Reading a nanobody interface, swap by swap

The surface this nanobody covers belongs to a NIPSNAP domain-containing protein from Actinomycetes. It runs across a helical stretch and onto neighbouring strands and a loop, mixing hydrophobic side chains with polar and charged ones. Every structure and outcome here is computed, with no measured affinity behind any label.

Target: MIYELREYTVIPGRMPELVKRFNEYTLRLFKKHDIDCVFCTLTAIGENSHNELIYVVRFESSADRDEKWTTFVADPEWVEALELSEKAAGGPLVSSIRNRILSSAAFE

Starting nanobody: QLQLVESGGGLVQAGGSLRLSCTASGSVGTMGWFRQGPGKEREFVAVISRSGSATYYVDSVKGRFTISRDNAKNTLYLQMNSLKSEDTAVYYCAASKYDYGPLQYWGKGTRVTVSS

Predicted starting complex, target first:
């Protein structure tokens, strides 16, 4: 099992549209592509408070991750969801994406 | 600003072949081809991961089209064989800035016309 932490830096004022896209499209499309979303949260207190969405997805392996993300990114429903949400907001919702690939360890 | 420039489109008879190219002005993550036929919505054609290890195609082109990339040249290719009249479209290159980020960058397209 590997985990991927993804951190979206949200353009100020556009968090409501990003949350809407997650609820209407992103989370459902994760299920369609068998991308296991462990949690999805907003940063309430700390650096980038109110303008940061953080989620973790889980994959069986690096090959599983590569396969599932590749089909997800090219899904026409996803391409449409991006276009619709950005049209509604007047531009991109997210200014940057950071990620980390995380592994489990035996903690003793 | 990252730019994508397509080339290789043209007029070809049914059953013929074309090879499309798309050159990115910098390093990109996932890349893909989409197309828009006359009076139709844009549709997915093919996608390739940054490493080239994962590729996917729309069913109508499987076995006829091959997507590939040369990361040293920042170039994406689409080899199109056994072309059909329904393949007539403007073909668009798309790319993500990050691995598996949104396909944010789009080229202006290259026209492919397949005559019977």
């Amino acid at each position: 099992m590997i985990y991927e932490l993804r951190e979206y830096t949200v353009i100020p004022g556009r968090m409501p549209e990003l949350v809407k896209r997650f609820n209407e499209y992103t989370l459902r499309l994760f299920k369609k592509h068998d991308i296991d979303c462990v949690f999805c949260t907003l940063t309430a207190i700390g650096e980038n408070s109110h303008n940061e969405l953080i989620y973790v997805v889980r994959f069986e392996s690096s090959a599983d991750r590569d396969e599932k993300w590749t089909t997800f990114v090219a899904d026409p429903e996803w391409v449409e969801a991006l276009e619709l949400s950005e049209k509604a907001a007047g531009g991109p919702l997210v200014s940057s994406i950071r990620n980390r690939i995380l592994s489990s360890a035996a903690f003793e | 600003q990252l730019q994508l420039v397509e080339s290789g489109g043209g007029l070809v008879q049914a059953g013929g072949s074309l090879r499309l190219s798309c050159t990115a002005s910098g390093s990109v993550g996932t890349m893909g081809w989409f197309r828009q036929g006359p009076g139709k919505e844009r549709e997915f054609v093919a996608v390739i991961s940054r490493s080239g290890s994962a590729t996917y195609y729309v069913d109508s082109v499987k076995g006829r089209f091959t997507i590939s990339r040369d990361n040293a040249k920042n170039t994406l290719y689409l080899q199109m064989n056994s072309l059909k009249s329904e393949d007539t479209a403007v073909y668009y290159c798309a790319a993500s800035k990050y691995d598996y980020g949104p396909l944010q960058y789009w080229g202006k397209g290259t026209r492919v016309t397949v005559s019977s």

Residues are numbered sequentially along each chain, without an antibody numbering scheme. The nanobody's three binding loops are called CDR1, CDR2 and CDR3. Each mutant is made from the best design so far, the reference, and compared with it. All swaps are in the binder.

Problem: Choose one label for Ala54→Ser in CDR2 with Gln104→Ser in CDR3: beneficial, detrimental or neutral?

Solution: Beneficial, as predicted, and this becomes the reference. Ser54 keeps alanine's contact with target Asp66 and adds a hydrogen bond to Thr70. Ser104 hydrogen-bonds to target Glu86, where glutamine has no steady partner. The new hydroxyl bonds may outweigh contacts lost by binder Thr30 and Val47, but neither swap can take the credit alone.

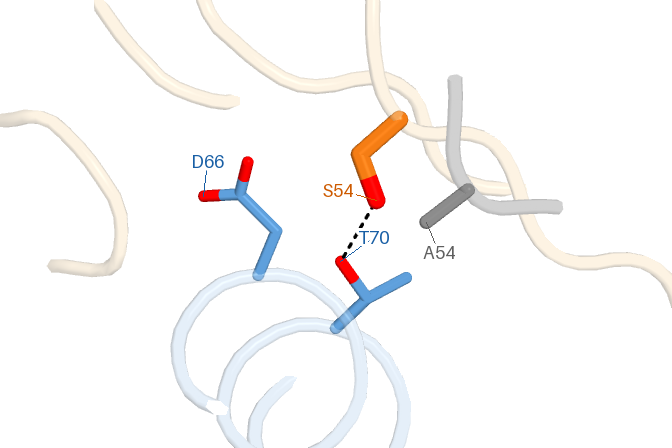
Ala54→Ser beside target Asp66 and Thr70, with the old side chain gray, the new one orange and target residues blue. These views use one predicted model apiece and draw its polar contacts as dashes; a bond that most other predictions lack is treated as absent in the text.

Problem: Is Tyr98→Trp with Ser104→Asp, both in CDR3, affinity-enhancing, affinity-reducing or affinity-neutral?

Solution: Strongly affinity-reducing in the prediction, so the reference stays. In the reference, Tyr98 hydrogen-bonds to the target's Ser95 backbone and rests against Ser96 and Ile97, while Ser104 bonds to target Glu86. The mutant cannot be placed reliably. Repulsion between Asp104 and that glutamate is one possible cause.

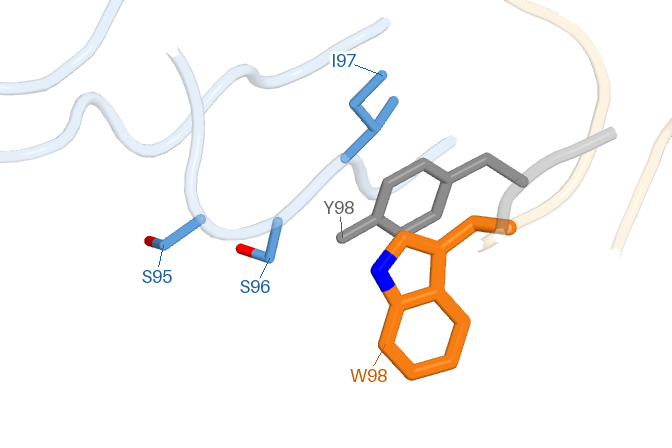
Tyr98→Trp near target Ser95, Ser96 and Ile97, with the mutant laid onto the earlier pose.

Problem: Is the binder improved by Tyr98→Trp alone?

Solution: It appears so; predicted binding improves, and Trp98 is carried forward. It gives up tyrosine's hydrogen bond but lies along target Val94, Ser95, Ser96 and Ile97, so the broader ring probably covers this strand better. This also points to Asp104 as the trouble in the previous pair.

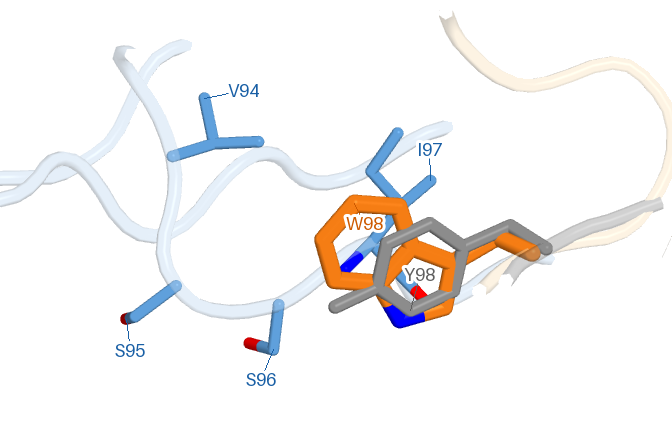
Tyr98→Trp beside target Val94 through Ile97.

Problem: Which label fits Trp98→Tyr with Gly101→Ser in CDR3: beneficial, detrimental or neutral?

Solution: Detrimental, by a wide computed margin, and both swaps are dropped. Tyr98 holds none of tryptophan's strand contacts steadily. Glycine grazes target Arg6, Val73 and Ile97, and serine only the latter two. Binder Ser104 also loses its hydrogen bond, although some contacts form elsewhere. A side chain at 101 may disturb the loop, compounding the loss of tryptophan.

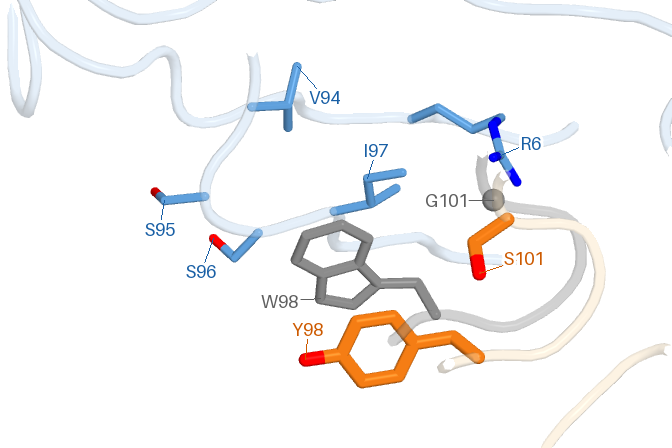
Trp98→Tyr and Gly101→Ser with target Arg6 and Val94 through Ile97.

Problem: Does Ser54→Lys with Tyr100→Ser enhance affinity, reduce it or leave it alone?

Solution: It sharply reduces predicted affinity, and the reference stands. Tyr100, in CDR3, nestles against target Arg65, Asp66, Trp69 and Thr70, hydrogen-bonding to Asp66 and, through its backbone, to Arg6. Ser54 also touches target Asp66. The mutant has no dependable pose. Serine probably cannot fill the ring's space, but the long lysine may share the blame.

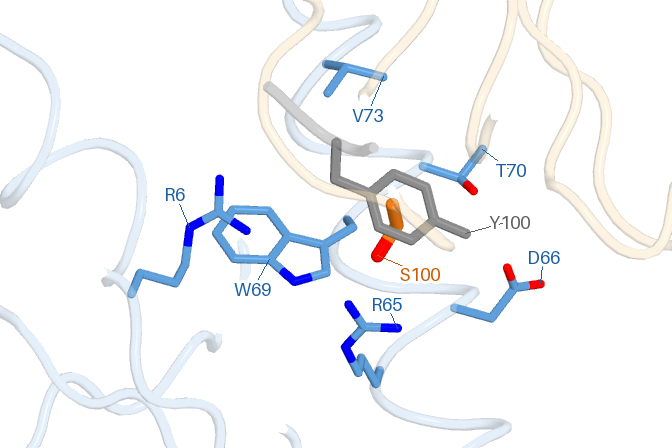
Tyr100→Ser among target Arg6, Arg65, Asp66, Trp69, Thr70 and Val73.

Problem: Does Ser104→Gly improve the binder?

Solution: It appears not; modelled binding worsens greatly, so Ser104 stays. Glycine loses the hydrogen bond to target Glu86 and the contact with Pro92, and binder Pro102 comes away from target Ile97. The small hydroxyl seems to secure this end of CDR3, which glycine may also make more flexible.

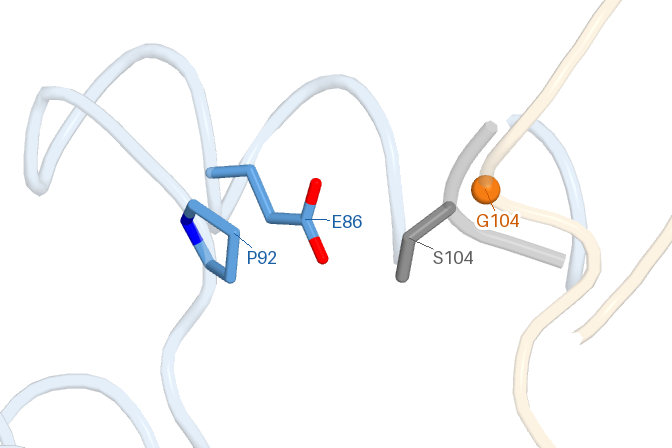
Ser104→Gly beside target Glu86 and Pro92.

Problem: Is Asp99→Glu in CDR3 beneficial, detrimental or neutral?

Solution: Detrimental in the prediction, and not kept. Aspartate only brushes target Arg6, whereas the longer glutamate brings its negative charge near target Asp66. Repulsion may unsettle the loop: binder Trp98 loses part of its strand contact and Tyr100 its backbone hydrogen bond, despite gains outside CDR3.

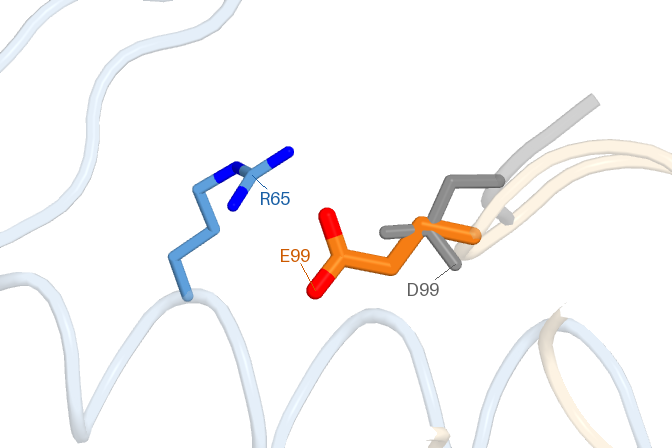
Asp99→Glu with target Arg65.

Problem: How would you categorise Val28→Thr in CDR1 with Ser49→Asn in CDR2: affinity-enhancing, affinity-reducing or affinity-neutral?

Solution: Affinity-enhancing, as computed, and both swaps join the reference. Position 28 has no lasting target contact either way, while 49 goes from none to a faint touch on target Asp66. These contacts do not explain the gain or show which swap matters.

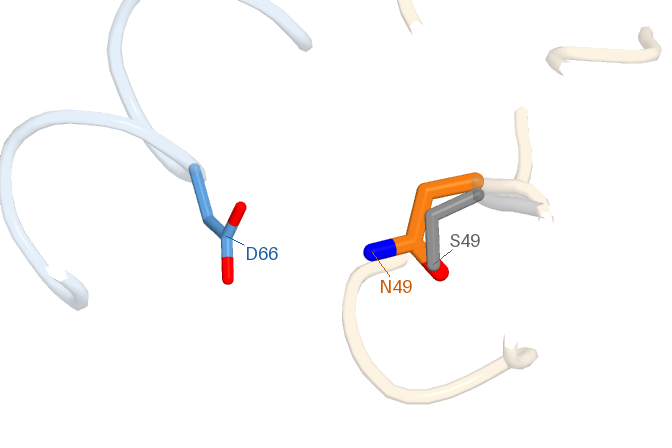
Ser49→Asn beside target Asp66.

Problem: Is the binder improved by Tyr100→Ile with Pro102→Gln in CDR3?

Solution: It appears not; predicted binding is far worse, and neither is kept. Ile100 retains the backbone bond to target Arg6 and contact with Trp69, but loses Arg65 and Asp66. Gln102 touches target Leu82 as proline does. Losing tyrosine's reach and losing proline's rigidity could both contribute.

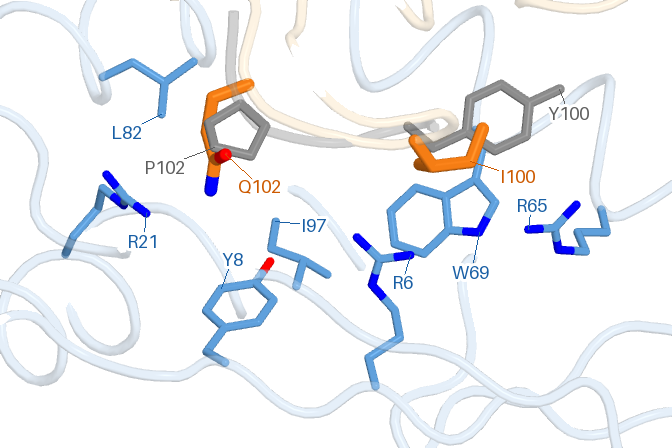
Tyr100→Ile and Pro102→Gln with target residues including Arg6, Arg65, Trp69, Leu82 and Ile97.

Problem: On the present reference, is Trp98→Tyr with Gly101→Ser beneficial, detrimental or neutral?

Solution: Strongly detrimental again in the prediction, leaving the reference unchanged. This time Tyr98 holds target Ser96 and Ile97 but misses Val94 and Ser95. Ser101 makes the same glancing contacts as glycine. Reduced strand coverage probably explains part of the drop, and any cost of serine is invisible in the contacts.

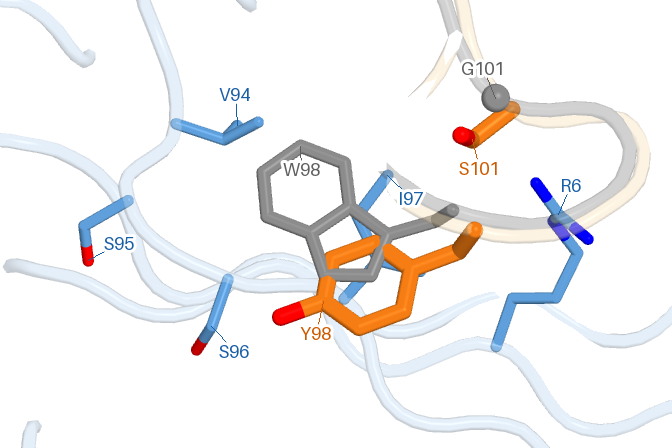
Trp98→Tyr and Gly101→Ser near target Arg6 and Val94 through Ile97.

Problem: Is Tyr100→Met affinity-enhancing, affinity-reducing or affinity-neutral?

Solution: Affinity-reducing, with a large predicted loss, so Tyr100 stays. Methionine preserves the backbone bond to target Arg6 and touches Trp69, but gives up Arg65 and Asp66, including the hydrogen bond to the latter. This swap isolates the position and suggests that a hydrophobic chain cannot stand in for a hydroxyl-tipped ring.

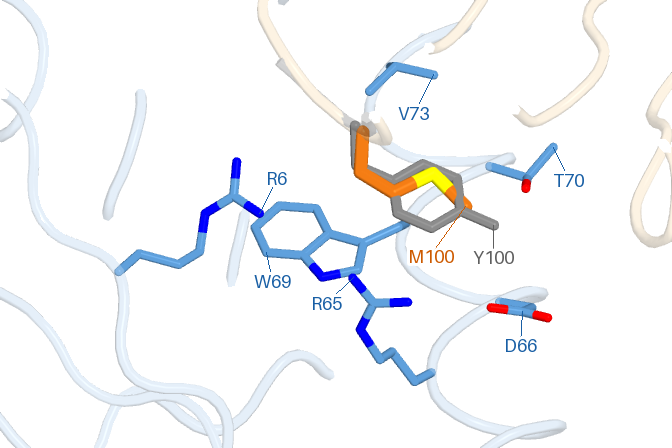
Tyr100→Met among target Arg6, Arg65, Asp66, Trp69, Thr70 and Val73.

Problem: Does Tyr100→Ile with Tyr105→Val, at the end of CDR3, make a better binder?

Solution: It appears not; computed binding falls steeply, and the pair is dropped. Ile100 again loses target Arg65 and Asp66, and Val105 lacks tyrosine's light touch on target Pro92. Binder Tyr56 and Trp98 shed contacts too. Given the methionine result, position 100 is the likelier cause, although 105 is not tested alone.

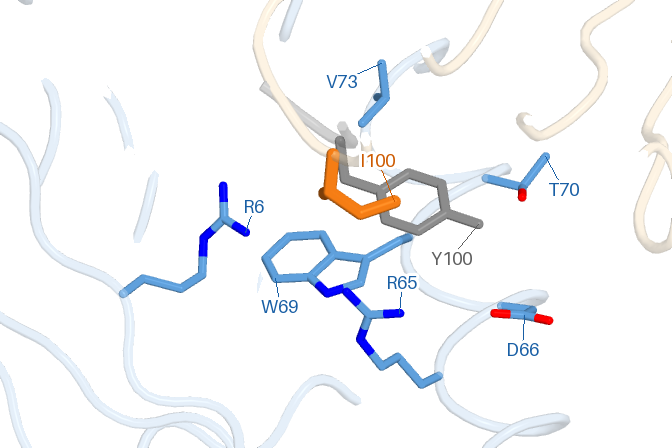
Tyr100→Ile among target Arg6, Arg65, Asp66, Trp69, Thr70 and Val73.

Problem: Which label suits Ser54→Ala, a return to the starting residue: beneficial, detrimental or neutral?

Solution: Beneficial in the prediction, making this the reference. Alanine loses the hydrogen bond to target Thr70 but stays against Asp66. Meanwhile binder Tyr100 gains contact with target Thr70, and binder Val47 with target Val73. A hydroxyl must shed water to bond at an interface, and here closer packing may be worth more. In hindsight, Ser104 probably drives the first mutant's gain.

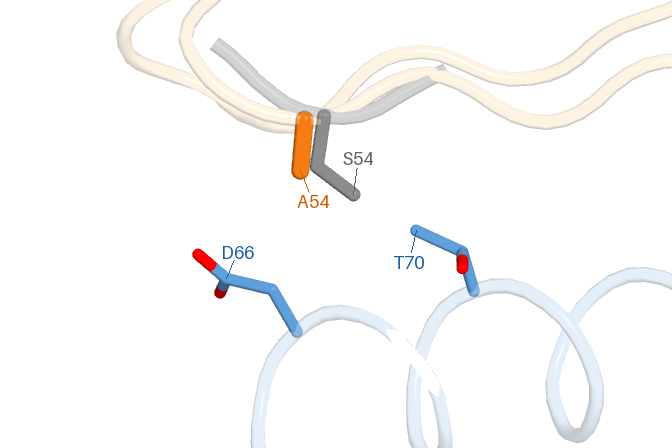
Ser54→Ala beside target Asp66 and Thr70.

Problem: Does Leu103→Phe in CDR3 enhance affinity, reduce it or leave it alone?

Solution: Predicted affinity is about the same, so Leu103 remains. Leucine skims target Val73 and Leu82, whereas phenylalanine settles against Val73 alone. One firmer contact seems an even trade for the lighter ones.

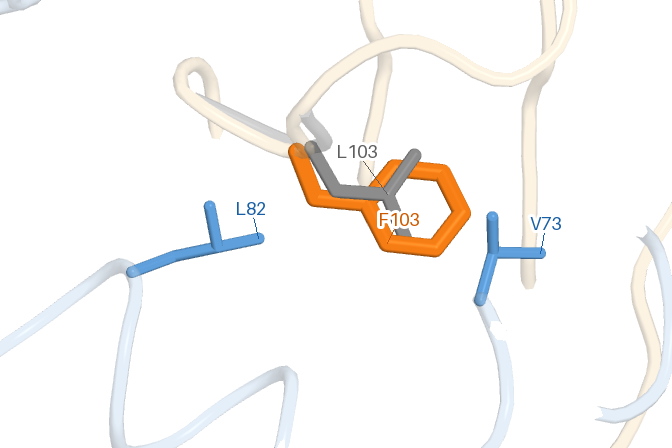
Leu103→Phe with target Val73 and Leu82.

Problem: Is the binder improved by Ser53→Met in CDR2?

Solution: It appears not; modelled binding is much worse, and Ser53 stays. Serine just reaches target Asp66, while methionine finds no steady partner and the binder shifts on the target. The longer side chain may not fit the original arrangement.

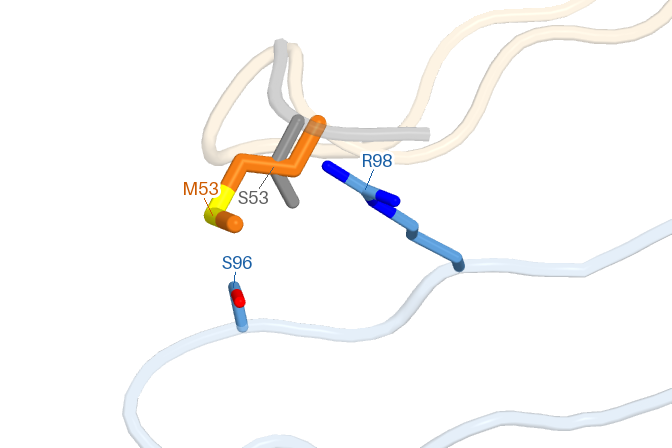
Ser53→Met with target Ser96 and Arg98, the old binder laid onto the new pose.

Problem: Is Asp99→Glu with Ser104→Asp beneficial, detrimental or neutral?

Solution: Detrimental, as computed, and the reference holds. Position 99 makes a backbone hydrogen bond to target Arg6 with either residue. Asp104 replaces serine's bond to target Glu86 with a nearby like charge. Repulsion is a plausible cause, though Glu99 is also unfavorable alone in an earlier mutant.

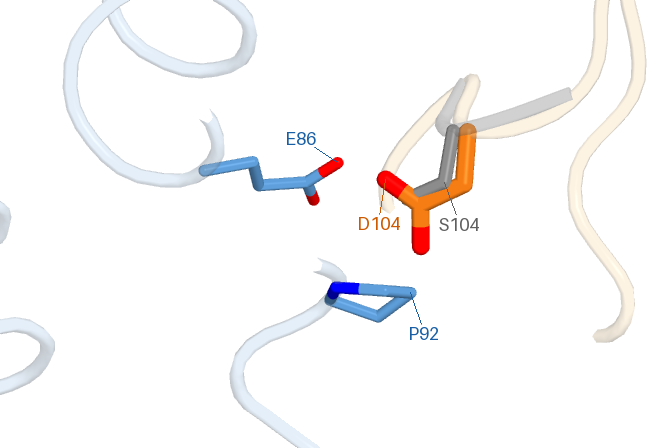
Ser104→Asp beside target Glu86 and Pro92.

Problem: How would you categorise Pro102→Ala with Leu103→Phe: affinity-enhancing, affinity-reducing or affinity-neutral?

Solution: Strongly affinity-reducing in the prediction, so neither is carried forward. Ala102 keeps proline's contact with target Leu82 but loses Ile97, and Phe103 again leans on target Val73. Since Phe103 alone is neutral, losing proline is the likely cause. Its ring may both bridge helix and strand and stiffen the loop.

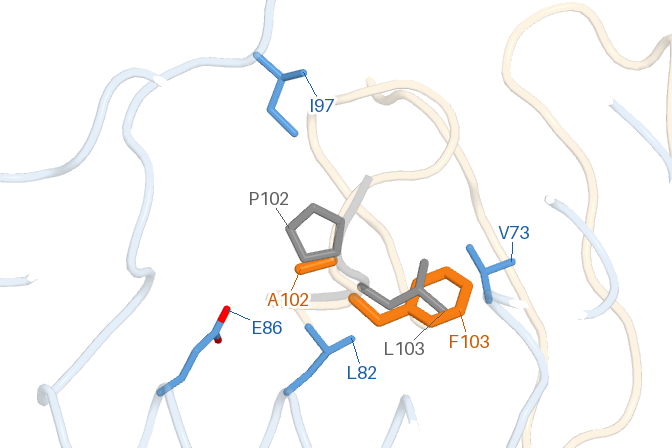
Pro102→Ala and Leu103→Phe with target Val73, Leu82, Glu86 and Ile97.

Problem: Does Ser53→Gly improve the binder?

Solution: It appears not; predicted binding hardly changes, and the reference stays. Only a marginal contact with target Asp66 disappears. Together with the methionine result, this suggests that small size matters more here than the hydroxyl.

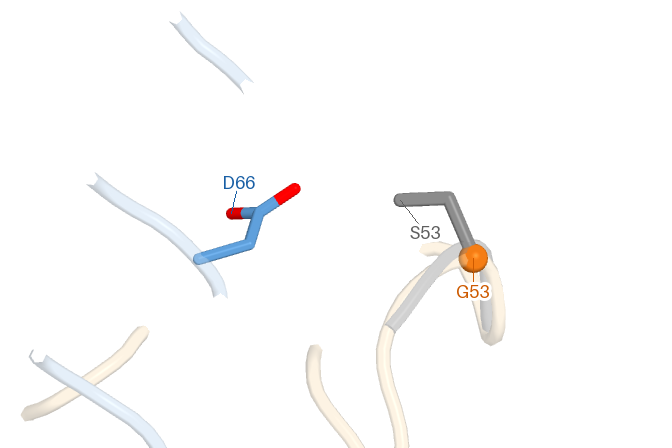
Ser53→Gly beside target Asp66.

Problem: Choose one label for Thr30→Ile in CDR1: beneficial, detrimental or neutral?

Solution: Neutral in the prediction, so Thr30 is retained. Isoleucine turns a slight touch on target Val73 into a firm one. Binder Leu103 also gains that contact while binder Val47 loses it, so packing seems merely redistributed.

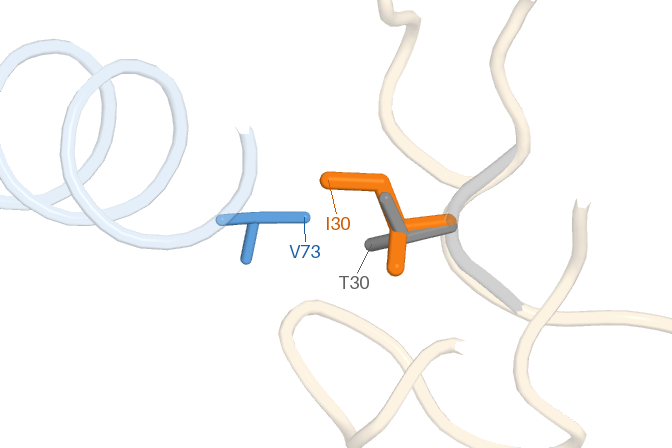
Thr30→Ile beside target Val73.

The best design overall is the reference produced by Ser54→Ala. It differs from the start by Val28→Thr, Ser49→Asn, Tyr98→Trp and Gln104→Ser, and its predicted binding is far better, with a confidently modelled interface.

Final nanobody: QLQLVESGGGLVQAGGSLRLSCTASGSTGTMGWFRQGPGKEREFVAVINRSGSATYYVDSVKGRFTISRDNAKNTLYLQMNSLKSEDTAVYYCAASKWDYGPLSYWGKGTRVTVSS

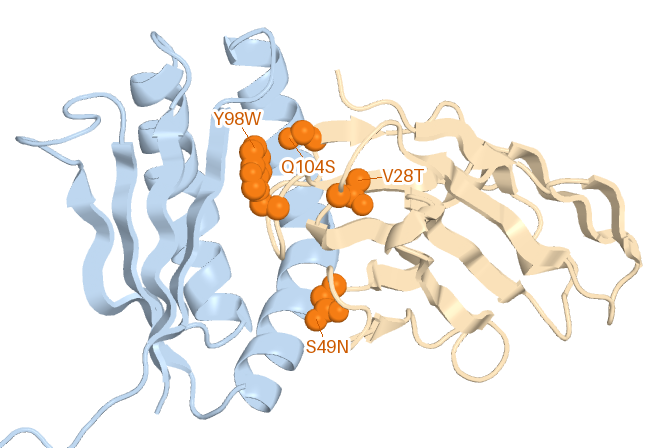
The final complex, with the target pale blue, the binder pale orange and side chains that differ from the start as orange spheres.

The predictions favor a binder whose CDR3 spans the target's helices and strands. They prefer a broad tryptophan at 98 along target Val94 through Ile97, and a tyrosine at 100 that lies against target Arg65 and Trp69 and hydrogen-bonds to Asp66. Proline at 102 links target Leu82 and Ile97, and a small, uncharged serine at 104 bonds to target Glu86. The backbone at 99 and 100 holds target Arg6. Glycine looks safer than serine at 101, though that swap always comes paired.

Around this core, the predictions favor small CDR2 residues: alanine at 54, and serine or glycine at 53. Positions never varied here complete the modelled interface. Binder Phe34 and Trp106 meet target Val79, binder Phe44, Val47 and Tyr56 cover the target helix around Thr70 to Ala74, and binder Arg42 forms a salt bridge with target Glu83.

The predictions disfavor bringing acidic side chains close to target Asp66 or Glu86, replacing the rings at binder 100 and 102, stripping the hydroxyl from 104, and putting a long side chain at 53. Extra hydrophobic bulk at 30 or 103 is tolerated on its own but brings no predicted gain.